Biochemist: The target is a DNA-binding protein from Alcanivorax, and the binder is a nanobody, numbered sequentially along its chain.

Target: MALLLKGNVLGYKKVARTNNKTGEVIEQHYVGIQVPKENGYDGEAITYDIRISKQLFSEGLAAHYEKFKGQEVYVPVFPSVWKGEKSAGINWFFSGDGKPKGVKA

Starting design: QVQLQESGGGLVQPGGSLRLSCAASGSIMWTPNAGWYRQAPGKQREPVAISLVMTKQLYAEPVKGRFTISRDNAQNKVYLQMNSLKPEDTAVYYCWLLKEIEFNDSWGQGTQVTVSS

The predicted pose of the binder on its target:
């Protein structure tokens, strides 16, 4: 089951990260979703980076979302809690096929 | 670590409403994420609604428009208002908090919601 995140599609980005234990460079793929900031100034927003799995990337999800750049959509997401030594947080992933839902003109 | 206790579950007819309450043993003012998950018999626990401190609440598609999550930081409570209940909503509902700075999440013990004629 997926949560629905409503926001404006900013587009795709790639981030290269190095695993400190192995030295391996891992490419991570994201779509940025911009959501209005609660109690912010007019036009102020928060960006959520929604991670594209390797499988969904190979299926073309990044290119699919580029077609919606600048549009407000519902994005199917799944939260994954990460826990570090001194903090914790949420990584947001695309859920299911990742395609936007509830799109209206 | 914050302790959580749910209340407000019960038996209700289809179309009815329930309000779940989650009492926290400590302050939730600085808790960026609070939410409700549910687990139906034979299924995995799934997110239902999550409240984020600086943005809108997120809802699972089957409950969007029917359920509303809210918070009362002064009383250290999280609520789930459930309207237009359906038999498919039958599950144990769990309160959830994530304190990023304390590097742990917390779960309640669950409250049963049964939607049946």
């Amino acid at each position: 089951m997926a949560l629905l995140l409503k926001g404006n599609v900013l587009g795709y980005k790639k981030v290269a990260r190095t695993n400190n234990k192995t030295g391996e460079v891992i490419e991570q793929h994201y779509v940025g979703i911009q959501v209005p900031k609660e109690n912010g100034y007019d036009g102020e927003a928060i960006t959520y980076d929604i991670r594209i799995s390797k499988q969904l990337f190979s299926e073309g999800l990044a290119a699919h979302y580029e077609k919606f750049k600048g549009q407000e959509v519902y994005v199917p997401v799944f939260p994954s809690v990460w826990k570090g030594e001194k903090s914790a947080g949420i990584n947001w992933f695309f859920s299911g096929d990742g395609k936007p839902k509830g799109v209206k003109a | 670590q914050v302790q959580l206790q749910e209340s407000g579950g019960g038996l209700v007819q289809p179309g009815g409403s329930l309000r779940l309450s989650c009492a926290a043993s400590g302050s939730i003012m600085w808790t960026p994420n609070a939410g409700w998950y549910r687990q139906a018999p034979g299924k995995q626990r799934e997110p239902v609604a999550i409240s984020l401190v600086m943005t809108k609440q997120l809802y699972a598609e089957p409950v969007k428009g029917r359920f509303t999550i809210s918070r009362d930081n002064a009383q250290n409570k999280v609520y789930l208002q459930m309207n237009s209940l359906k038999p498919e909503d039958t599950a144990v509902y769990y309160c959830w908090l994530l304190k990023e700075i304390e590097f742990n999440d917390s779960w309640g013990q669950g409250t049963q919601v049964t939607v049946s004629s």

How does the nanobody sit?

Structural biologist: The structures and binding effects here are all computed predictions, not experimental findings. CDR2 and nearby framework residues cover the target's N-terminal stretch, M1 to L5, and CDR2 also reaches target E38, Y48 and W92. CDR1 touches target I90, while CDR3 lies along the target from V81 to I90. This design is our first template.

Biochemist: What happens with N33K/F103M?

Structural biologist: That variant is predicted to bind far worse. In the template, binder N33 rests on target I90, and binder F103 on target K86 and S87. Lysine may be unwelcome beside the nonpolar isoleucine, but the variant has no reliable pose to check this against.

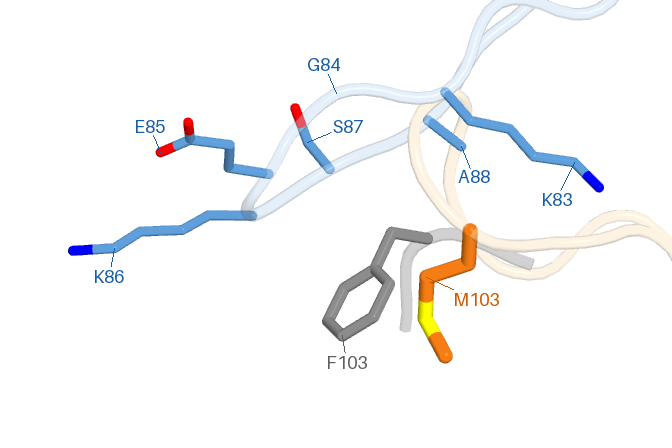
F103M near target K83 to A88, with the variant laid onto the template's pose, the old side chain gray, the new one orange and target residues blue. Dashes in these pictures mark polar contacts in a single prediction; the text goes by what most predictions agree on, which may be fewer bonds.

Biochemist: And L52T/D105N?

Structural biologist: Predicted binding is much worse, and the placement is uncertain. Threonine shortens a side chain that lay against target Y48 and W92, while asparagine removes the charge that paired with target K83. Either loss could matter.

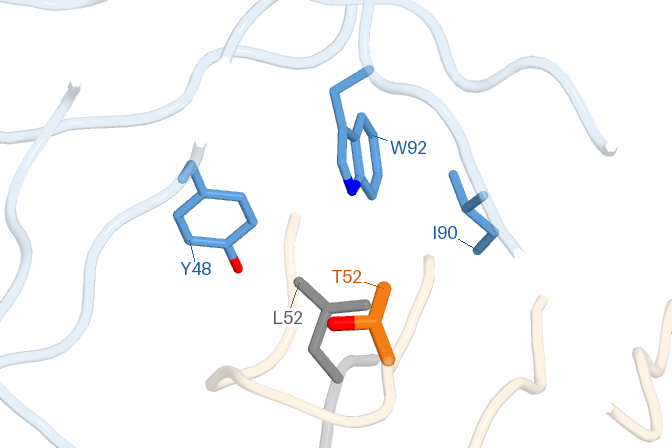
L52T beside target Y48, I90 and W92.

Biochemist: What about F103Q/D105Y in CDR3?

Structural biologist: It too is predicted to bind far worse. It gives up both the ring against target K86 and S87 and the acid bridging to target K83. Without a dependable pose, the new contacts are unknown.

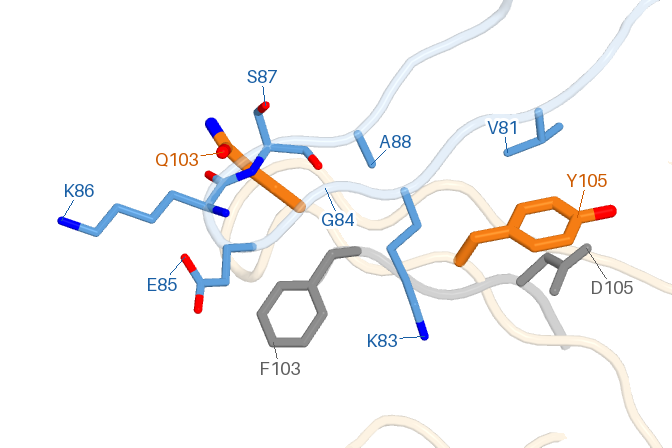
F103Q/D105Y with target V81 and K83 to A88.

Biochemist: How does N33Y/T55A fare?

Structural biologist: It is predicted to bind better and becomes the template. Binder Y33 keeps the contact with target I90, and binder A55 the one with target Y48. Binder W96 now meets target I90 too, although binder L52 and E100 lose some packing. Tyrosine plausibly covers nonpolar surface better than asparagine, but the two edits' contributions can't be separated.

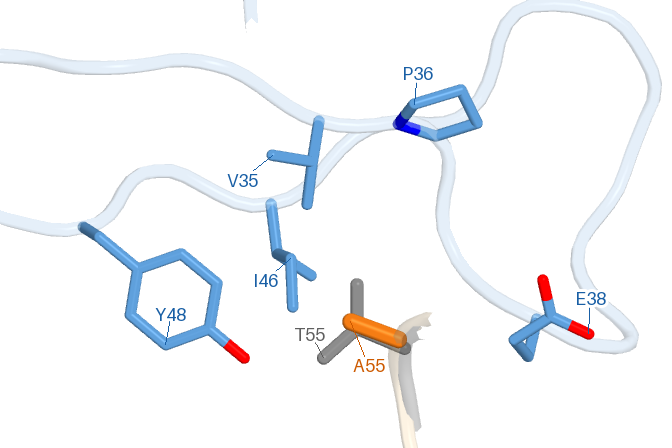
T55A among target V35, P36, E38, I46 and Y48.

Biochemist: From there, what does A55Y/K56R do?

Structural biologist: The prediction is for far worse binding. Where alanine touched target Y48, tyrosine reaches target L5 and V35 and hydrogen-bonds to the backbone of target K6. Binder residue 56 only grazes target E38 either way. The added contacts don't explain the decline.

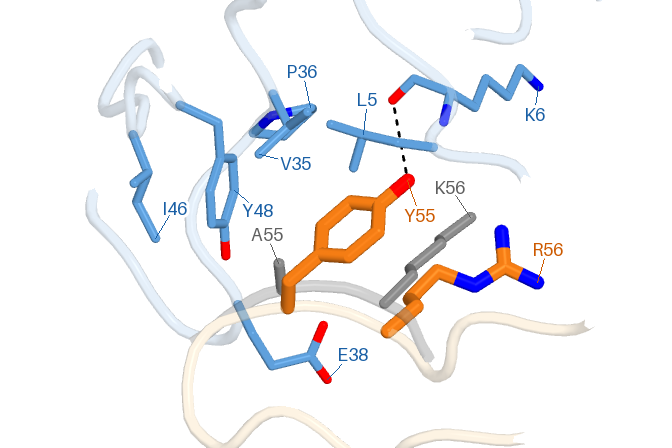
A55Y/K56R near target L5, K6, V35, E38 and Y48.

Biochemist: And A55W/N104M?

Structural biologist: Again, it is predicted to bind much worse, this time with no trustworthy pose. Tryptophan may be too bulky for alanine's place beside target Y48, and methionine cannot reproduce the hydrogen bond from binder N104 to target K83.

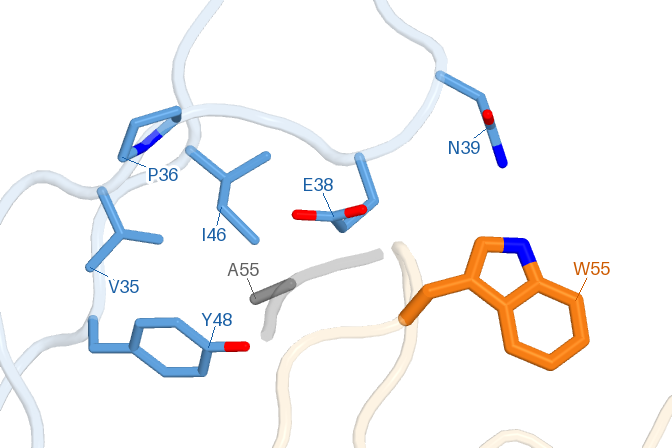
A55W laid onto the template's pose, near target V35, E38, I46 and Y48.

Biochemist: What comes of L52F/A55H?

Structural biologist: Binding is predicted to be far worse. Phenylalanine presses on target W92, which leucine only brushed. Histidine adds target V35 and I46 to alanine's contact and hydrogen-bonds to target Y48, while binder K64 leaves target Y74. Large residues at binder position 55 keep appearing in poorer variants, which suggests a preference for small ones.

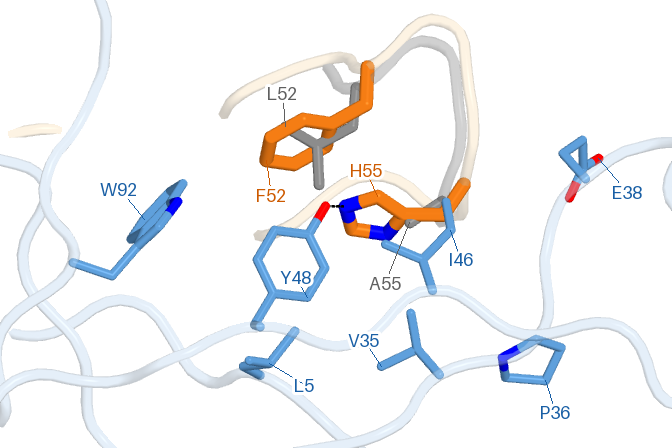
L52F/A55H with target V35, I46, Y48 and W92.

Biochemist: How about L98F/F103K?

Structural biologist: This variant is predicted to bind better, so both edits join the template. Binder F98 keeps leucine's contacts with target V81, G89 and I90 and adds target A88. Binder F103 was by now only skimming the target's loop, whereas lysine hydrogen-bonds to the backbone of target K86 and rests on A88. Broader packing and the new bond may together outweigh the loss of binder E100's backbone bond to target A88.

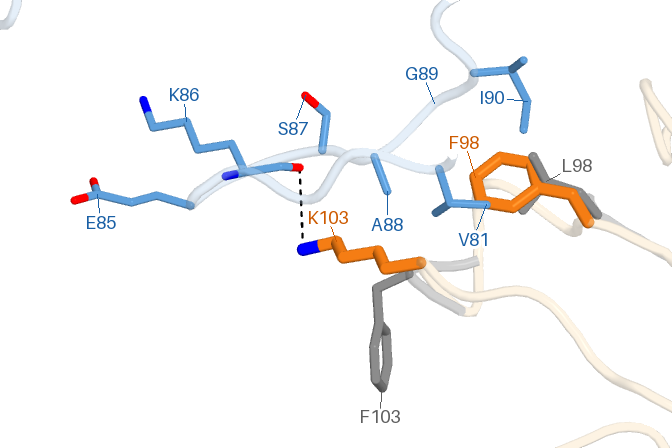
L98F/F103K against target V81 and E85 to I90.

Biochemist: What does Y33F/L52I give?

Structural biologist: Far worse predicted binding. Binder residue 33 still touches target I90 and W92 without its hydroxyl, and isoleucine adds target Y48 to leucine's contact with W92. However, binder M54 and A55 lose their hold on target I46 and Y48, so the branched isoleucine may unsettle CDR2.

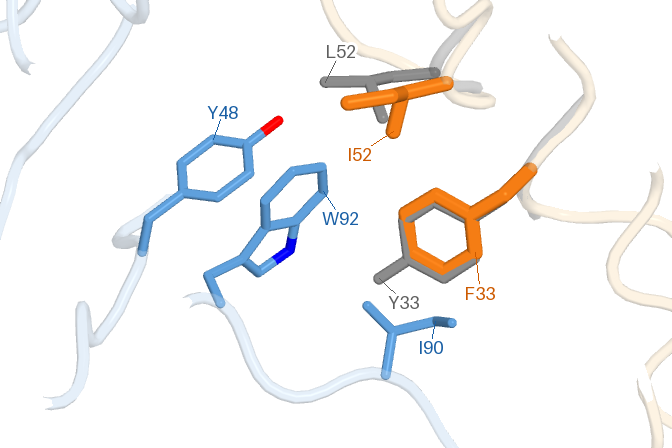
Y33F/L52I beside target Y48, I90 and W92.

Biochemist: And I50L/A55P?

Structural biologist: It is predicted to bind worse. Leucine keeps target L3 but loses target P79, while proline adds target L5 and V35 to the contact with Y48. Binder M54 trades its backbone bond with target E38 for one to target Y48, perhaps because proline constrains the loop.

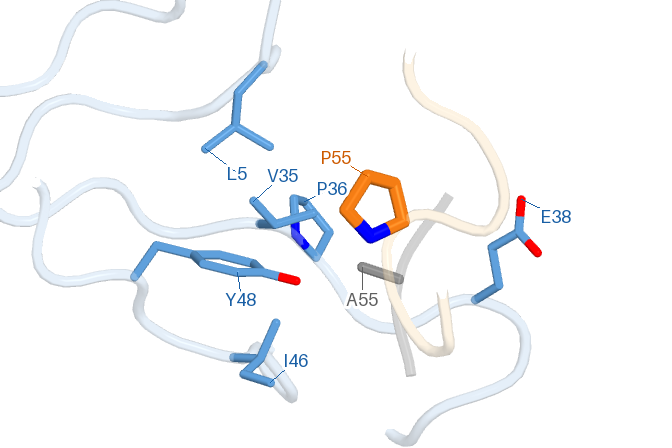
A55P among target L5, V35, E38 and Y48.

Biochemist: What is the effect of M54R/D105E?

Structural biologist: Predicted binding is about the same, and the template stays. Arginine loses methionine's packing on target I46 and sits near the like charge of target K37, but the backbone bond to target E38 survives. Glutamate touches target V81 just as aspartate did. At binder position 54, the backbone may matter more than the side chain.

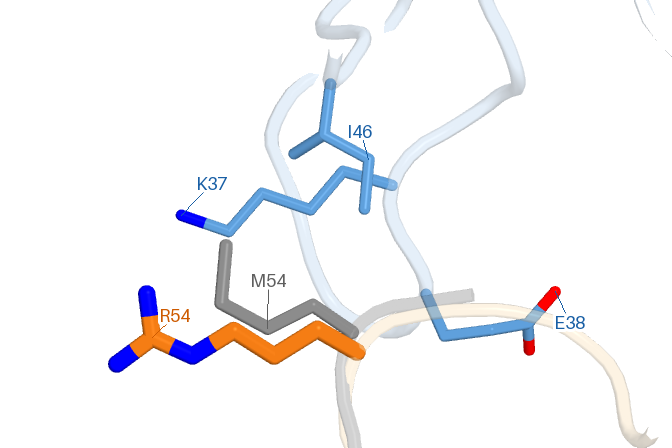
M54R with target K37, E38 and I46.

Biochemist: And K103D/D105Y?

Structural biologist: That pair is predicted to bind much worse. Aspartate loses lysine's contacts with target K86 and A88 and scarcely reaches target K83. It is shorter and cannot donate a hydrogen bond to a backbone carbonyl, which may contribute. Tyrosine stays on target V81 but removes the acid at binder position 105.

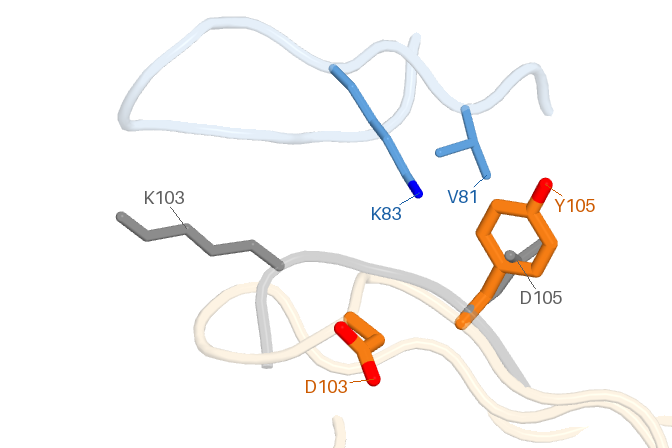
K103D/D105Y near target V81 and K83, with the template laid onto the variant's pose.

Biochemist: How does L58I/F98I compare?

Structural biologist: Its predicted binding is far worse. Binder residue 58 keeps target L3 and L5 but exchanges target W92 for L4, and binder residue 98 loses target I90. Binder Y33 also leaves target W92. Isoleucine is still hydrophobic, so shape seems to count on this patch.

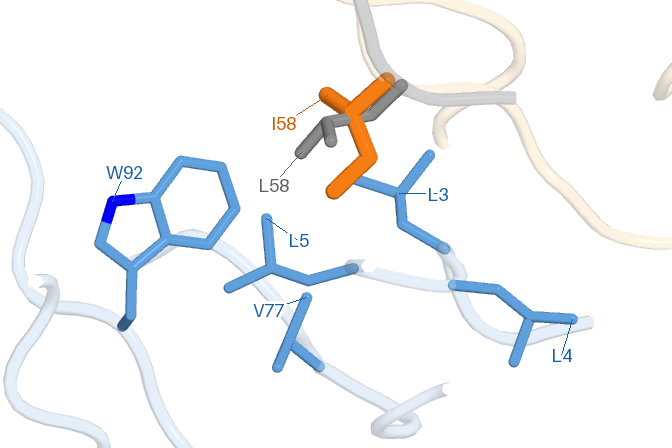
L58I among target L3, L4, L5, V77 and W92.

Biochemist: What about I50G/Y59E?

Structural biologist: Binding is predicted to be essentially unchanged, and neither edit is kept. Glycine gives up most of isoleucine's contact with target L3 and P79, but binder Y33 picks up both, possibly compensating. Binder residue 59 bonds to target L4 through its backbone, which glutamate does as well.

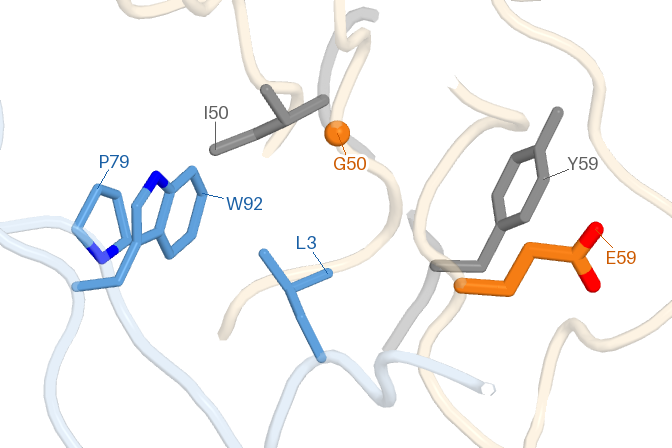
I50G/Y59E with target L3, P79 and W92.

Biochemist: And L52K/K103R?

Structural biologist: The variant is predicted to bind worse. Arginine keeps lysine's contacts and adds others, including a bond to the backbone of target E85. Binder residue 52, now charged, shifts from target W92 to Y48, and binder M54 and A55 lose their packing. The cost may therefore lie in CDR2.

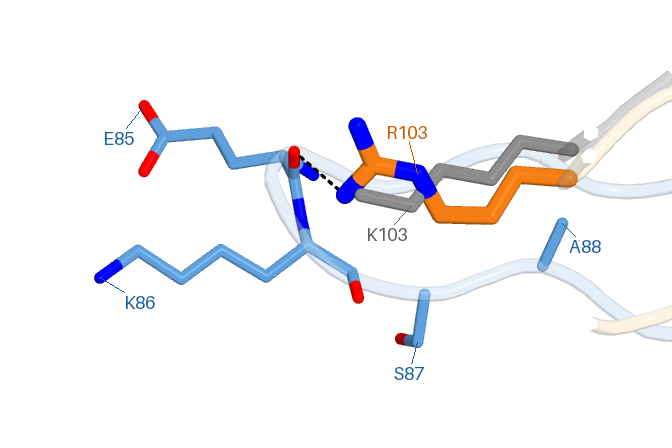
K103R beside target E85, K86, S87 and A88.

Biochemist: What happens with Y59V/F98D?

Structural biologist: Much worse binding is predicted, with no convincing pose. Valine could in principle keep the backbone bond to target L4. The likelier trouble is aspartate, which puts a charge where phenylalanine covered the nonpolar target V81 and I90.

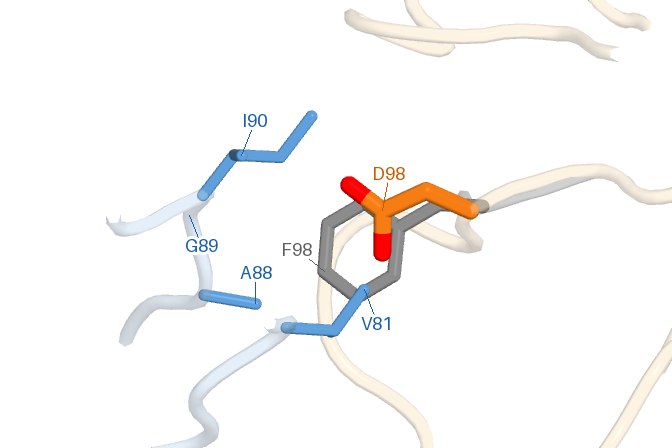
F98D with target V81, A88, G89 and I90.

Biochemist: How does I50M/K56N do?

Structural biologist: It is predicted to bind far worse. Methionine retains target L3 and P79 and adds W92, while asparagine drops a marginal contact with target E38. Binder M54 loses target I46, but these modest changes don't account for so large a decline.

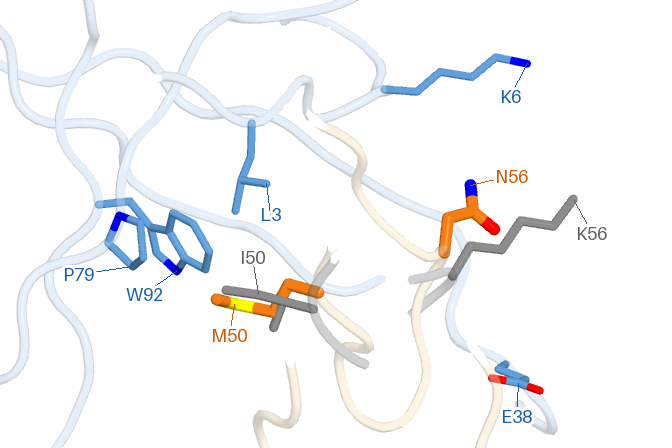
I50M/K56N near target L3, K6, E38, P79 and W92.

Biochemist: And I50Y/F98Y?

Structural biologist: Predicted binding is far worse, and the nanobody can't be placed with confidence. One tyrosine may crowd isoleucine's site on target L3 and P79. The other brings a hydroxyl to the surface around target V81 and I90, where it may lack a partner.

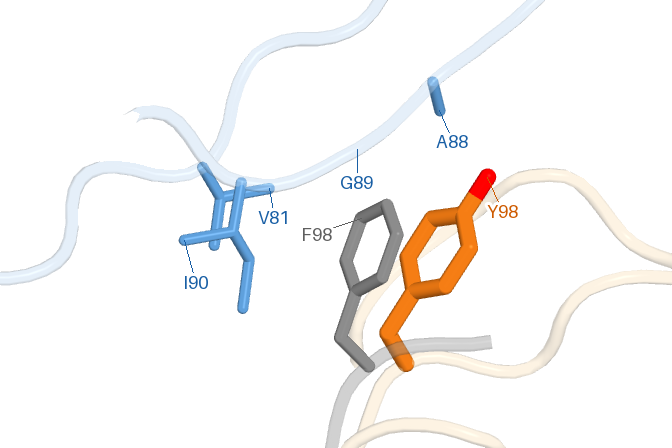
F98Y with target V81, A88, G89 and I90.

Biochemist: Which design comes out best overall?

Structural biologist: The one carrying N33Y/T55A/L98F/F103K. It is predicted to bind far better than the start, with a confidently modelled interface.

Final design: QVQLQESGGGLVQPGGSLRLSCAASGSIMWTPYAGWYRQAPGKQREPVAISLVMAKQLYAEPVKGRFTISRDNAQNKVYLQMNSLKPEDTAVYYCWLFKEIEKNDSWGQGTQVTVSS

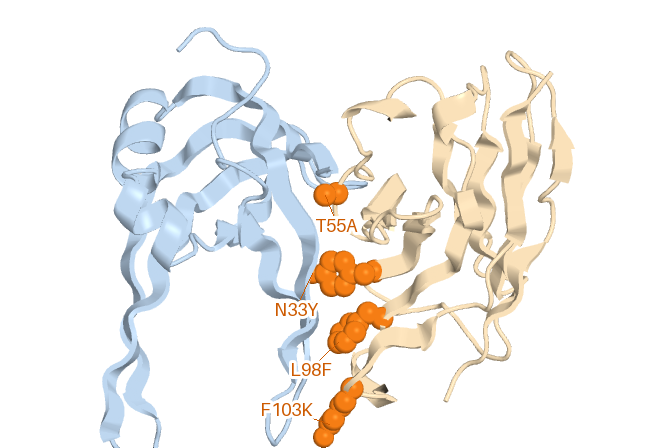
The whole final complex, with the target pale blue, the binder pale orange and the side chains of N33Y/T55A/L98F/F103K as orange spheres.

Biochemist: So what does this target want from a binder?

Structural biologist: The predictions favor well-fitted hydrophobic cover: binder Y33 on target I90 and W92, binder F98 across target V81 and A88 to I90, binder L52 on target W92, and binder L58 on target L3, L5 and W92. They also favor a small residue at binder position 55, a lysine at 103 to reach the target's loop backbone, and an acid at 105. Binder positions 54 and 59 supply backbone bonds to target E38 and L4 and seem more tolerant of side-chain changes.

They argue against bulk at binder position 55, anything larger than isoleucine at 50, polar groups at 98, an acid at 103, and replacing the leucines at 52 or 58, even with isoleucine. Because the edits came in pairs, each of these preferences remains an inference.